User: The target is a protein adenylyltransferase: MQTADEVKAILKQYRDELEQQFKVKSIAIFGSYVRGQQREESDVDLLVEFSSPVSLLHIISLENHLTDLLGVQVDVILRRSIRQELRRAILGEAIPL

The starting minibinder is: SENEDIIMKILKLFEYIDLDEEMKKEVYDLYEGNPDAFEEIAKSDDEKKIVKKFKKLVKEYEQ

Predicted structure:
């Protein structure tokens, strides 16, 4: 079972690829991994900003790529698309990588 | 229509985000190219499985 620190280390290793191939400007982790409540089947929740506008398919492509890299399911959430009722909670707990 | 119901079911399963109209159109376009796959995905009785199968379809579509 991976920890938030292990996830951060892997993502830092691939930062140049994510920036160059996927337009990633910044990444923060939130959800169960930040709270230390992750289970073996828990998704890794990432809040992502892109350097230019991206499509939904691009976001899902990134999720699939990161899922392959981390060996666990990854959810990529675009900051401007967060559901209104969840926005305060997600932004308040998110930790930048 | 029944096709729109399947698409709306899939769109409502995204846990954290509200899809804008352009993103919804992308889902409709993918459905039009893959109607049988969407119908099979929508038959799943587990919401997390539906989302996971949808993301897998996107991966296959891009190849």
């Amino acid at each position: 079972m991976q920890t938030a620190d292990e996830v951060k280390a892997i993502l830092k290793q691939y930062r140049d690829e994510l920036e160059q191939q996927f337009k990633v400007k910044s990444i923060a982790i939130f959800g169960s991994y930040v709270r230390g409540q992750q289970r073996e089947e828990s998704d890794v929740d990432l809040l992502v900003e892109f350097s230019s506008p991206v499509s939904l398919l691009h976001i899902i492509s990134l999720e699939n790529h990161l899922t392959d890299l981390l060996g666990v399911q990854v959810d990529v959430i675009l900051r401007r698309s967060i559901r209104q009722e969840l926005r305060r909670a997600i932004l308040g707990e998110a930790i930048p990588l | 229509s029944e096709n729109e119901d399947i698409i709306m079911k899939i769109l409502k399963l995204f846990e954290y985000i509200d899809l804008d109209e352009e993103m919804k159109k992308e889902v409709y376009d993918l459905y039009e190219g893959n109607p049988d796959a969407f119908e099979e995905i929508a038959k799943s009785d587990d919401e997390k499985k539906i989302v996971k199968k949808f993301k897998k379809l996107v991966k296959e579509y891009e190849q």

Where do they meet?

Advisor: Binder helices 2 and 4 rest against a hydrophobic patch formed by target Leu56, Leu57 and Ile60, with helix 4 also reaching the target's acidic Glu63, Asp68 and Asp75. A binder loop runs along target Ser81 and Arg83. All structures and outcomes here are computed predictions, not measurements.

User: Binder Tyr16, in that loop, touches target Phe30, Ile77 and Ile90 and hydrogen-bonds to Asp45 and the Arg83 backbone. Does the variant with lysine in place of Tyr16 lose predicted affinity?

Advisor: No, it gains a great deal in the prediction and becomes the baseline, the design that further edits build on. Lys16 keeps target Phe30, Ile77 and the backbone bond, adding Leu86 and a salt bridge to Asp75. Binder Phe14 also settles onto target Leu56 and Ile60. Positive charge probably suits this acidic neighbourhood.

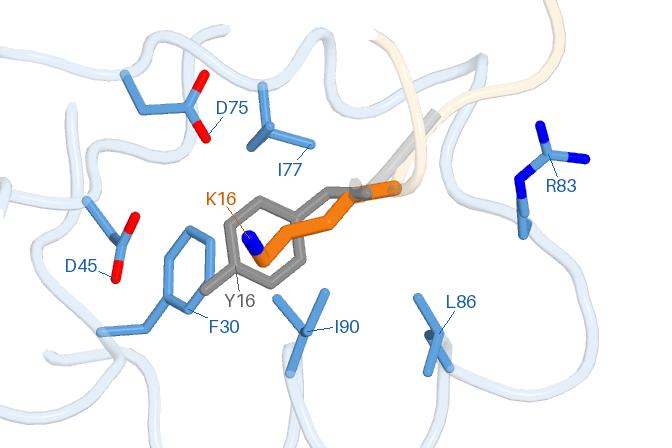
Lysine (orange) in place of Tyr16 (gray), with target residues in blue, including Phe30, Asp45, Asp75 and Arg83. Dashes in these pictures mark polar contacts in a single prediction; only those that persist from model to model count as bonds in the text.

User: Binder Phe54, in helix 4, leans on target Ile60. Judge alanine in place of Phe54: does predicted binding drop?

Advisor: Yes, it is predicted to drop. Ala54 makes no lasting target contact, probably because a methyl group cannot reach as far as the ring.

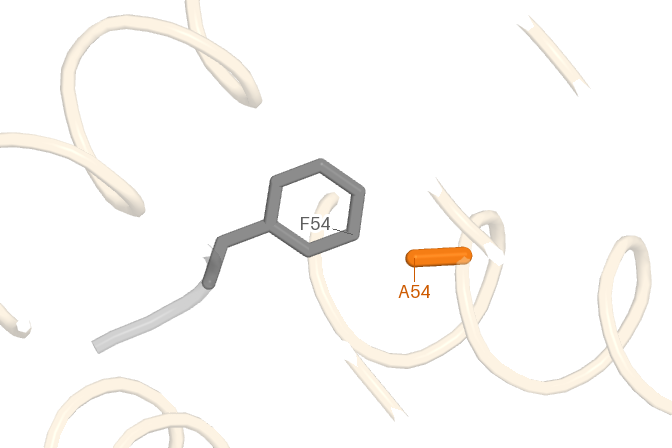
Alanine in place of Phe54, with the old binder laid onto the new pose.

User: In the binder, loop residue Asp18 bonds to the target's Ser81 backbone and salt-bridges its Arg83, while helix 4's Lys52 touches target Gln73. Is glycine in place of Asp18, with leucine in place of Lys52, likely to gain or lose affinity?

Advisor: It is predicted to lose heavily, and no reliable pose emerges. A lost salt bridge and a looser loop could explain that, but this round cannot separate the edits.

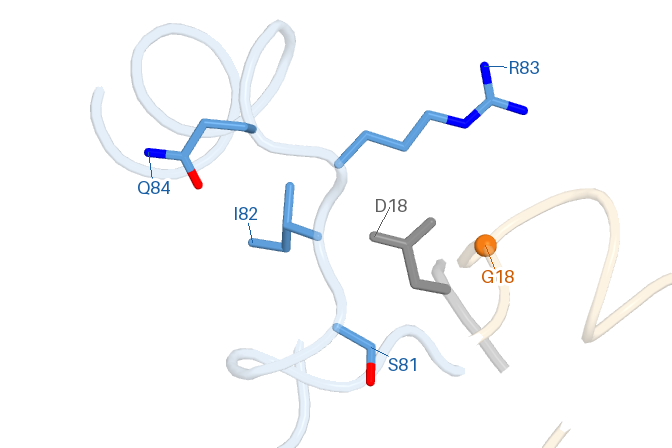
Glycine in place of Asp18, beside target Ser81 through Gln84.

User: So if I introduce only leucine in place of Lys52, next to target Gln73, does modelled binding go down?

Advisor: Yes, modelled binding drops. Leu52 leaves the target and the binder shifts: its Lys9 and Ile10 meet target Ile60, while its Phe14 loses the patch. Why it moves is unclear.

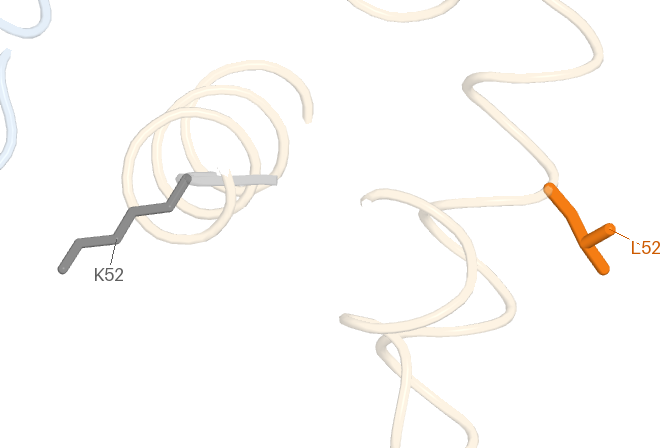
Leucine in place of Lys52, with the old binder laid onto the new pose.

User: Binder Asp5, in helix 1, has no stable target partner. Does glutamate in place of both Asp5 and Lys52 cost predicted affinity?

Advisor: No, predicted affinity is about preserved, and the baseline stays. Neither glutamate engages the target, suggesting that the contact from binder position 52 to target Gln73 is dispensable.

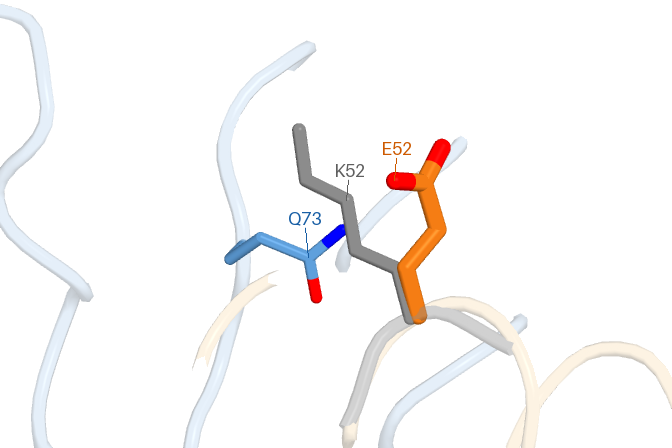
Glutamate in place of Lys52, with target Gln73.

User: Binder Lys55, in helix 4, touches target Ile60, salt-bridges Glu63 and hydrogen-bonds with Asn64 and Val74. Judge methionine in place of Lys55: does computed binding drop?

Advisor: Yes, computed binding drops sharply. Met55 holds none of those partners, and the binder shifts, taking its Phe14 off the patch. Methionine has similar length, so the missing charged amine is the likely cause.

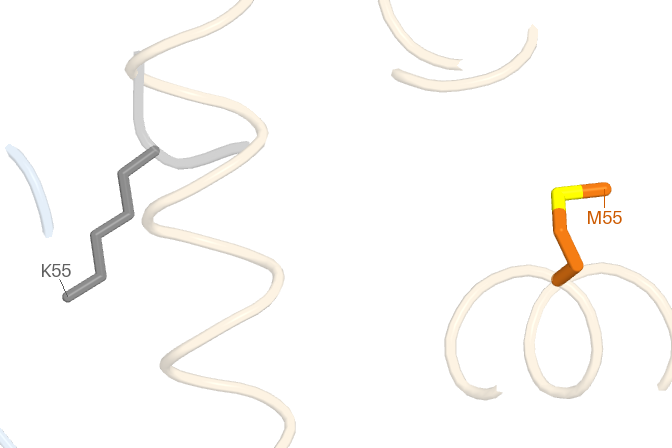
Methionine in place of Lys55, with the old binder laid onto the new pose.

User: Binder Glu26, in helix 2, sits against target Ser55 and Leu56, hydrogen-bonding to the latter's backbone. Assess aspartate in place of Glu26: a likely gain or loss?

Advisor: A loss of affinity is expected. Asp26 keeps its contacts with target Leu56 but loses Ser55, perhaps because it is one carbon shorter.

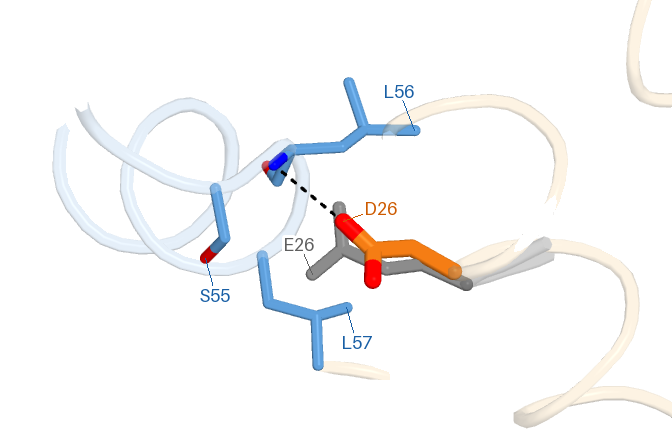
Aspartate in place of Glu26, with target Ser55, Leu56 and Leu57.

User: If I put leucine in place of Asp18, the partner of target Ser81 and Arg83, does predicted binding go down?

Advisor: Yes, predicted binding falls steeply, and the binder cannot be placed with confidence. Leucine is similarly branched but uncharged, which suggests that the carboxylate facing target Arg83 matters.

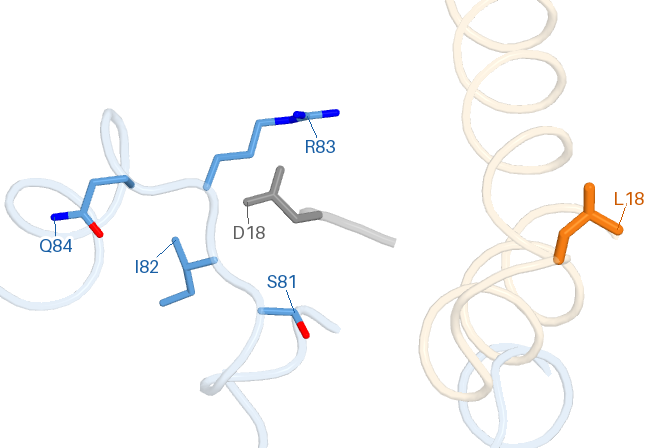
Leucine in place of Asp18, laid onto the earlier design's pose, beside target Ser81 through Gln84.

User: Binder Glu62, in helix 4, hydrogen-bonds to target Ser61, and binder Glu26 to target Leu56. Does methionine in place of Glu26, with tyrosine in place of Glu62, lose modelled affinity?

Advisor: Yes, much of the modelled affinity is lost, with no dependable pose. Removing both hydrogen-bonding carboxylates may be responsible, though neither edit can be singled out.

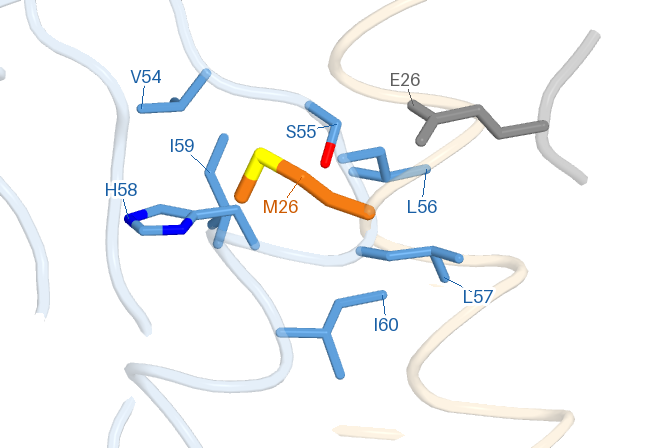
Methionine in place of Glu26, laid onto the earlier design's pose, beside target Val54 through Ile60.

User: Binder Lys48, in helix 4, hydrogen-bonds to the backbone of target Glu41. Judge serine in place of Lys48: does predicted binding drop?

Advisor: No, it is predicted to hold about steady, and the edit is not kept. Ser48 loses the bond, which apparently contributes little.

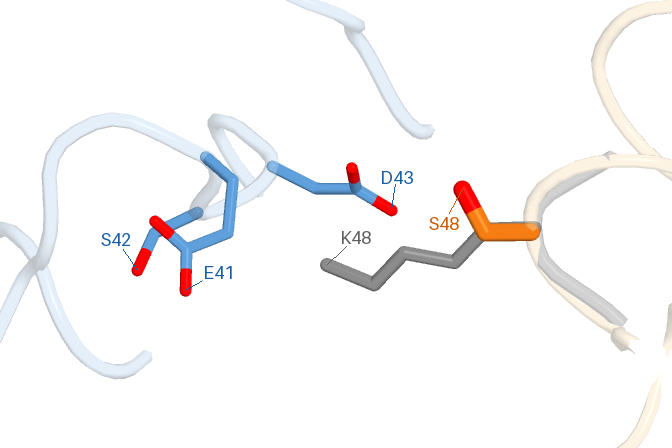
Serine in place of Lys48, with target Glu41, Ser42 and Asp43.

User: Assess tryptophan in place of Glu26, which lies against target Ser55 and Leu56. Is affinity likely to rise or fall?

Advisor: It is expected to fall a long way, and the pose becomes uncertain. The bulky ring probably fits poorly and cannot accept the target backbone's hydrogen bond as glutamate and aspartate do.

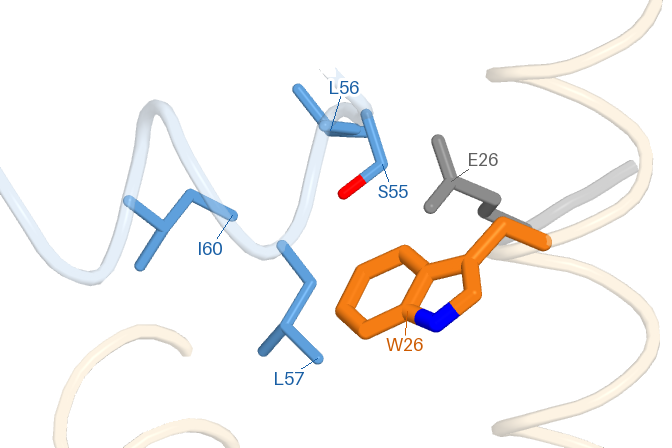
Tryptophan in place of Glu26, with target Ser55, Leu56, Leu57 and Ile60.

User: So if I introduce histidine in place of Asp18, which meets target Ser81 and Arg83, and tyrosine in place of Glu62, which meets target Ser61, does computed binding go down?

Advisor: Yes, computed binding drops greatly. In a shifted pose, His18 keeps the backbone bond to target Ser81 but loses Arg83, and binder Tyr62 has no lasting partner. Either edit could be responsible.

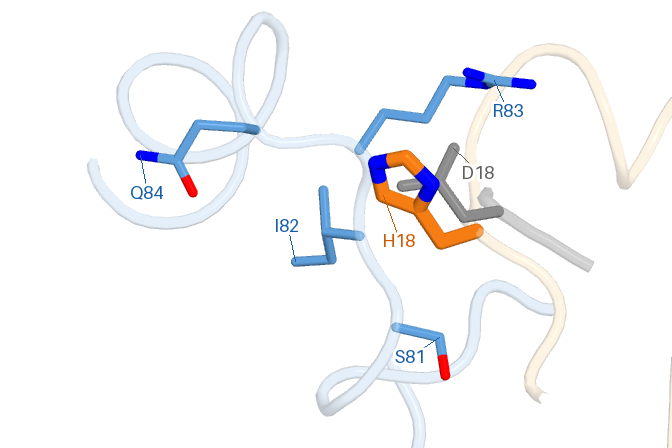
Histidine in place of Asp18, beside target Ser81 through Gln84.

User: Binder Glu39, in helix 3, makes no regular target contact. Does arginine in place of Glu39 lose predicted affinity?

Advisor: No, predicted affinity is roughly preserved, and the baseline stands. Arg39 also stays off the target, which probably explains why reversing the charge matters little.

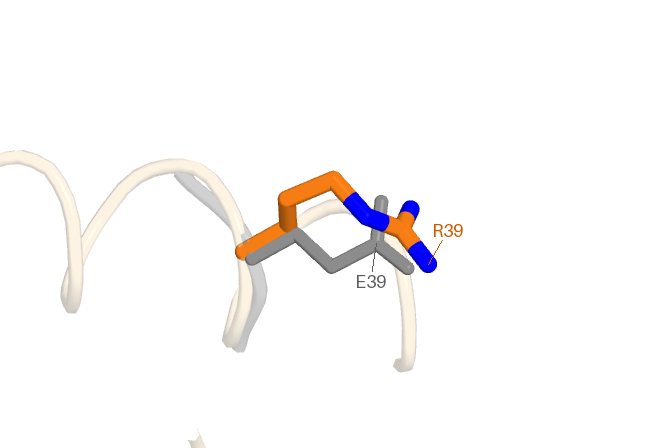
Arginine in place of Glu39.

User: The binder loop's Phe14 covers target Leu56 and Ile60. Judge isoleucine in place of Phe14: does modelled binding drop?

Advisor: Yes, it drops in the prediction. Ile14 reaches only target Leu56. Binder Ile17 and Leu19 find new hydrophobic contacts, but binder Glu15 and Lys16 lose their backbone bonds with target Arg83. The ring may both span the patch and position the loop.

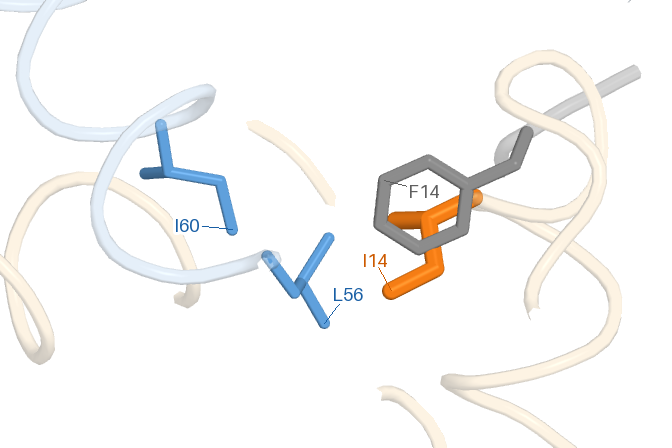
Isoleucine in place of Phe14, with target Leu56 and Ile60.

User: Binder Val51, in helix 4, has no stable target partner. Assess arginine in place of Val51: a likely gain or loss?

Advisor: A gain in affinity is expected, and this becomes the baseline. Arg51 salt-bridges target Asp75, and binder Lys55 adds a hydrogen bond to target Thr67. The long, positive side chain probably reaches an acidic surface that valine cannot use.

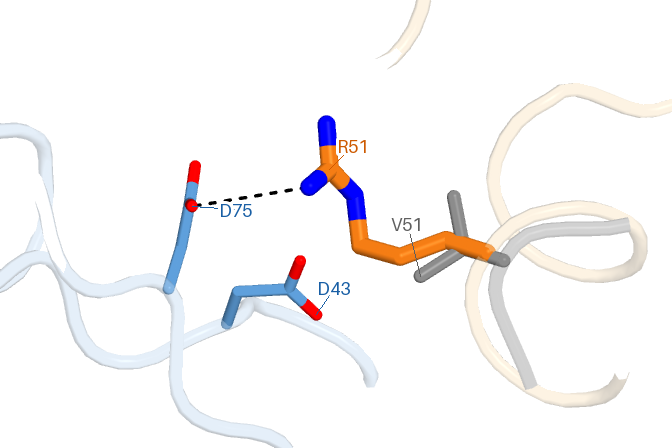
Arginine in place of Val51, with target Asp43 and Asp75.

User: The binder loop's Asp20 has no persistent target contact in this baseline. If I put threonine in place of Asp20, does predicted binding go down?

Advisor: No, predicted binding holds about steady, so Asp20 stays. Thr20 finds no partner either, so little seems to depend on this side chain.

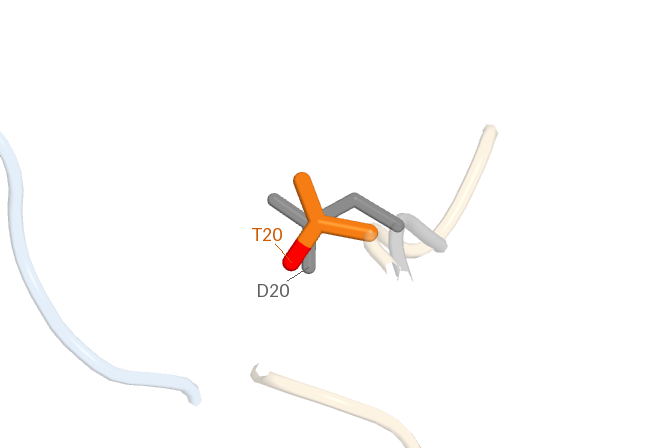
Threonine in place of Asp20.

User: Binder Leu57, in helix 4, does not consistently touch the target. Does tryptophan in place of Leu57 lose computed affinity?

Advisor: No, computed affinity is much the same, and the edit is left out. Trp57 stays off the interface. Binder Leu30 gains contact with the target's own Leu57 while binder Lys55 loses target Thr67, changes that may offset each other.

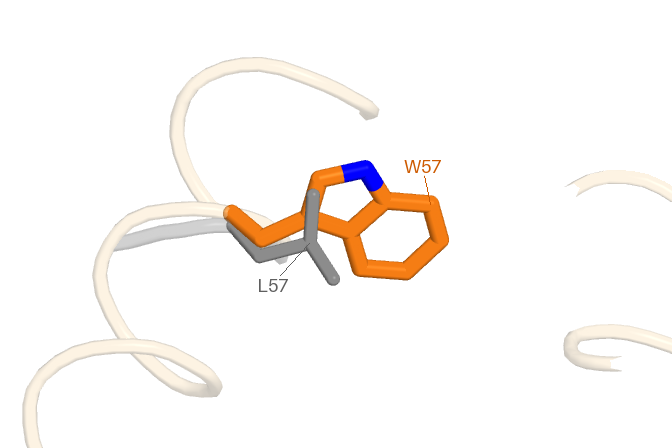
Tryptophan in place of binder Leu57.

User: Binder Lys52 touches target Gln73, while binder Lys53 has no regular partner. Judge leucine in place of Lys52 with alanine in place of Lys53: does predicted binding drop?

Advisor: No, predicted binding climbs, and both edits join the baseline. Leu52 rests against target Gln73, while binder Ala53 stays clear. The contacts do not explain the gain. Leucine alone fares worse on the earlier baseline, so the binder's Ala53, its Arg51 or both may make the difference.

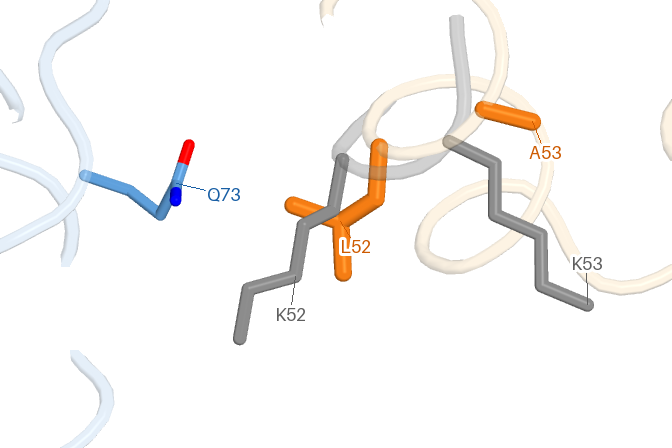
Leucine in place of Lys52 and alanine in place of Lys53, with target Gln73.

User: Which design is best overall?

Advisor: That one, predicted to bind far better than the start. It carries Lys16, Arg51, Leu52 and Ala53: SENEDIIMKILKLFEKIDLDEEMKKEVYDLYEGNPDAFEEIAKSDDEKKIRLAFKKLVKEYEQ

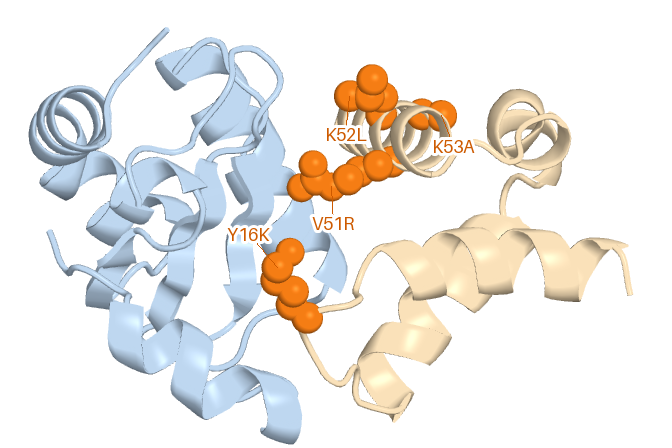
The final complex, with the target pale blue, the binder pale orange and side chains that differ from the start as orange spheres.

User: What does this target want from a binder?

Advisor: The predictions favor long, positive side chains near its acidic surface. In the final design, binder Arg51 salt-bridges target Asp43, Glu63 and Asp75, and binder Lys55 pairs with target Glu63 amid several hydrogen bonds. Lysine is also favored over tyrosine at binder position 16, where it ends up against target Ile77 and Leu86 without its earlier salt bridge.

They favor acids at specific spots: binder Asp18 facing target Arg83, and binder Glu26 reaching the backbone of target Leu56 and Leu57. Binder Glu62 bonds to target Ser61, but no round isolates its worth. Over the target's hydrophobic patch, they favor the rings of binder Phe14 and Phe54.

They argue against shrinking those rings, shortening Glu26, or putting hydrophobic residues at binder positions 18, 26 and 55. The edits tried at binder positions 5, 20, 39, 48 and 57 change little, and Leu52 is favored only in the design that also has Arg51 and Ala53.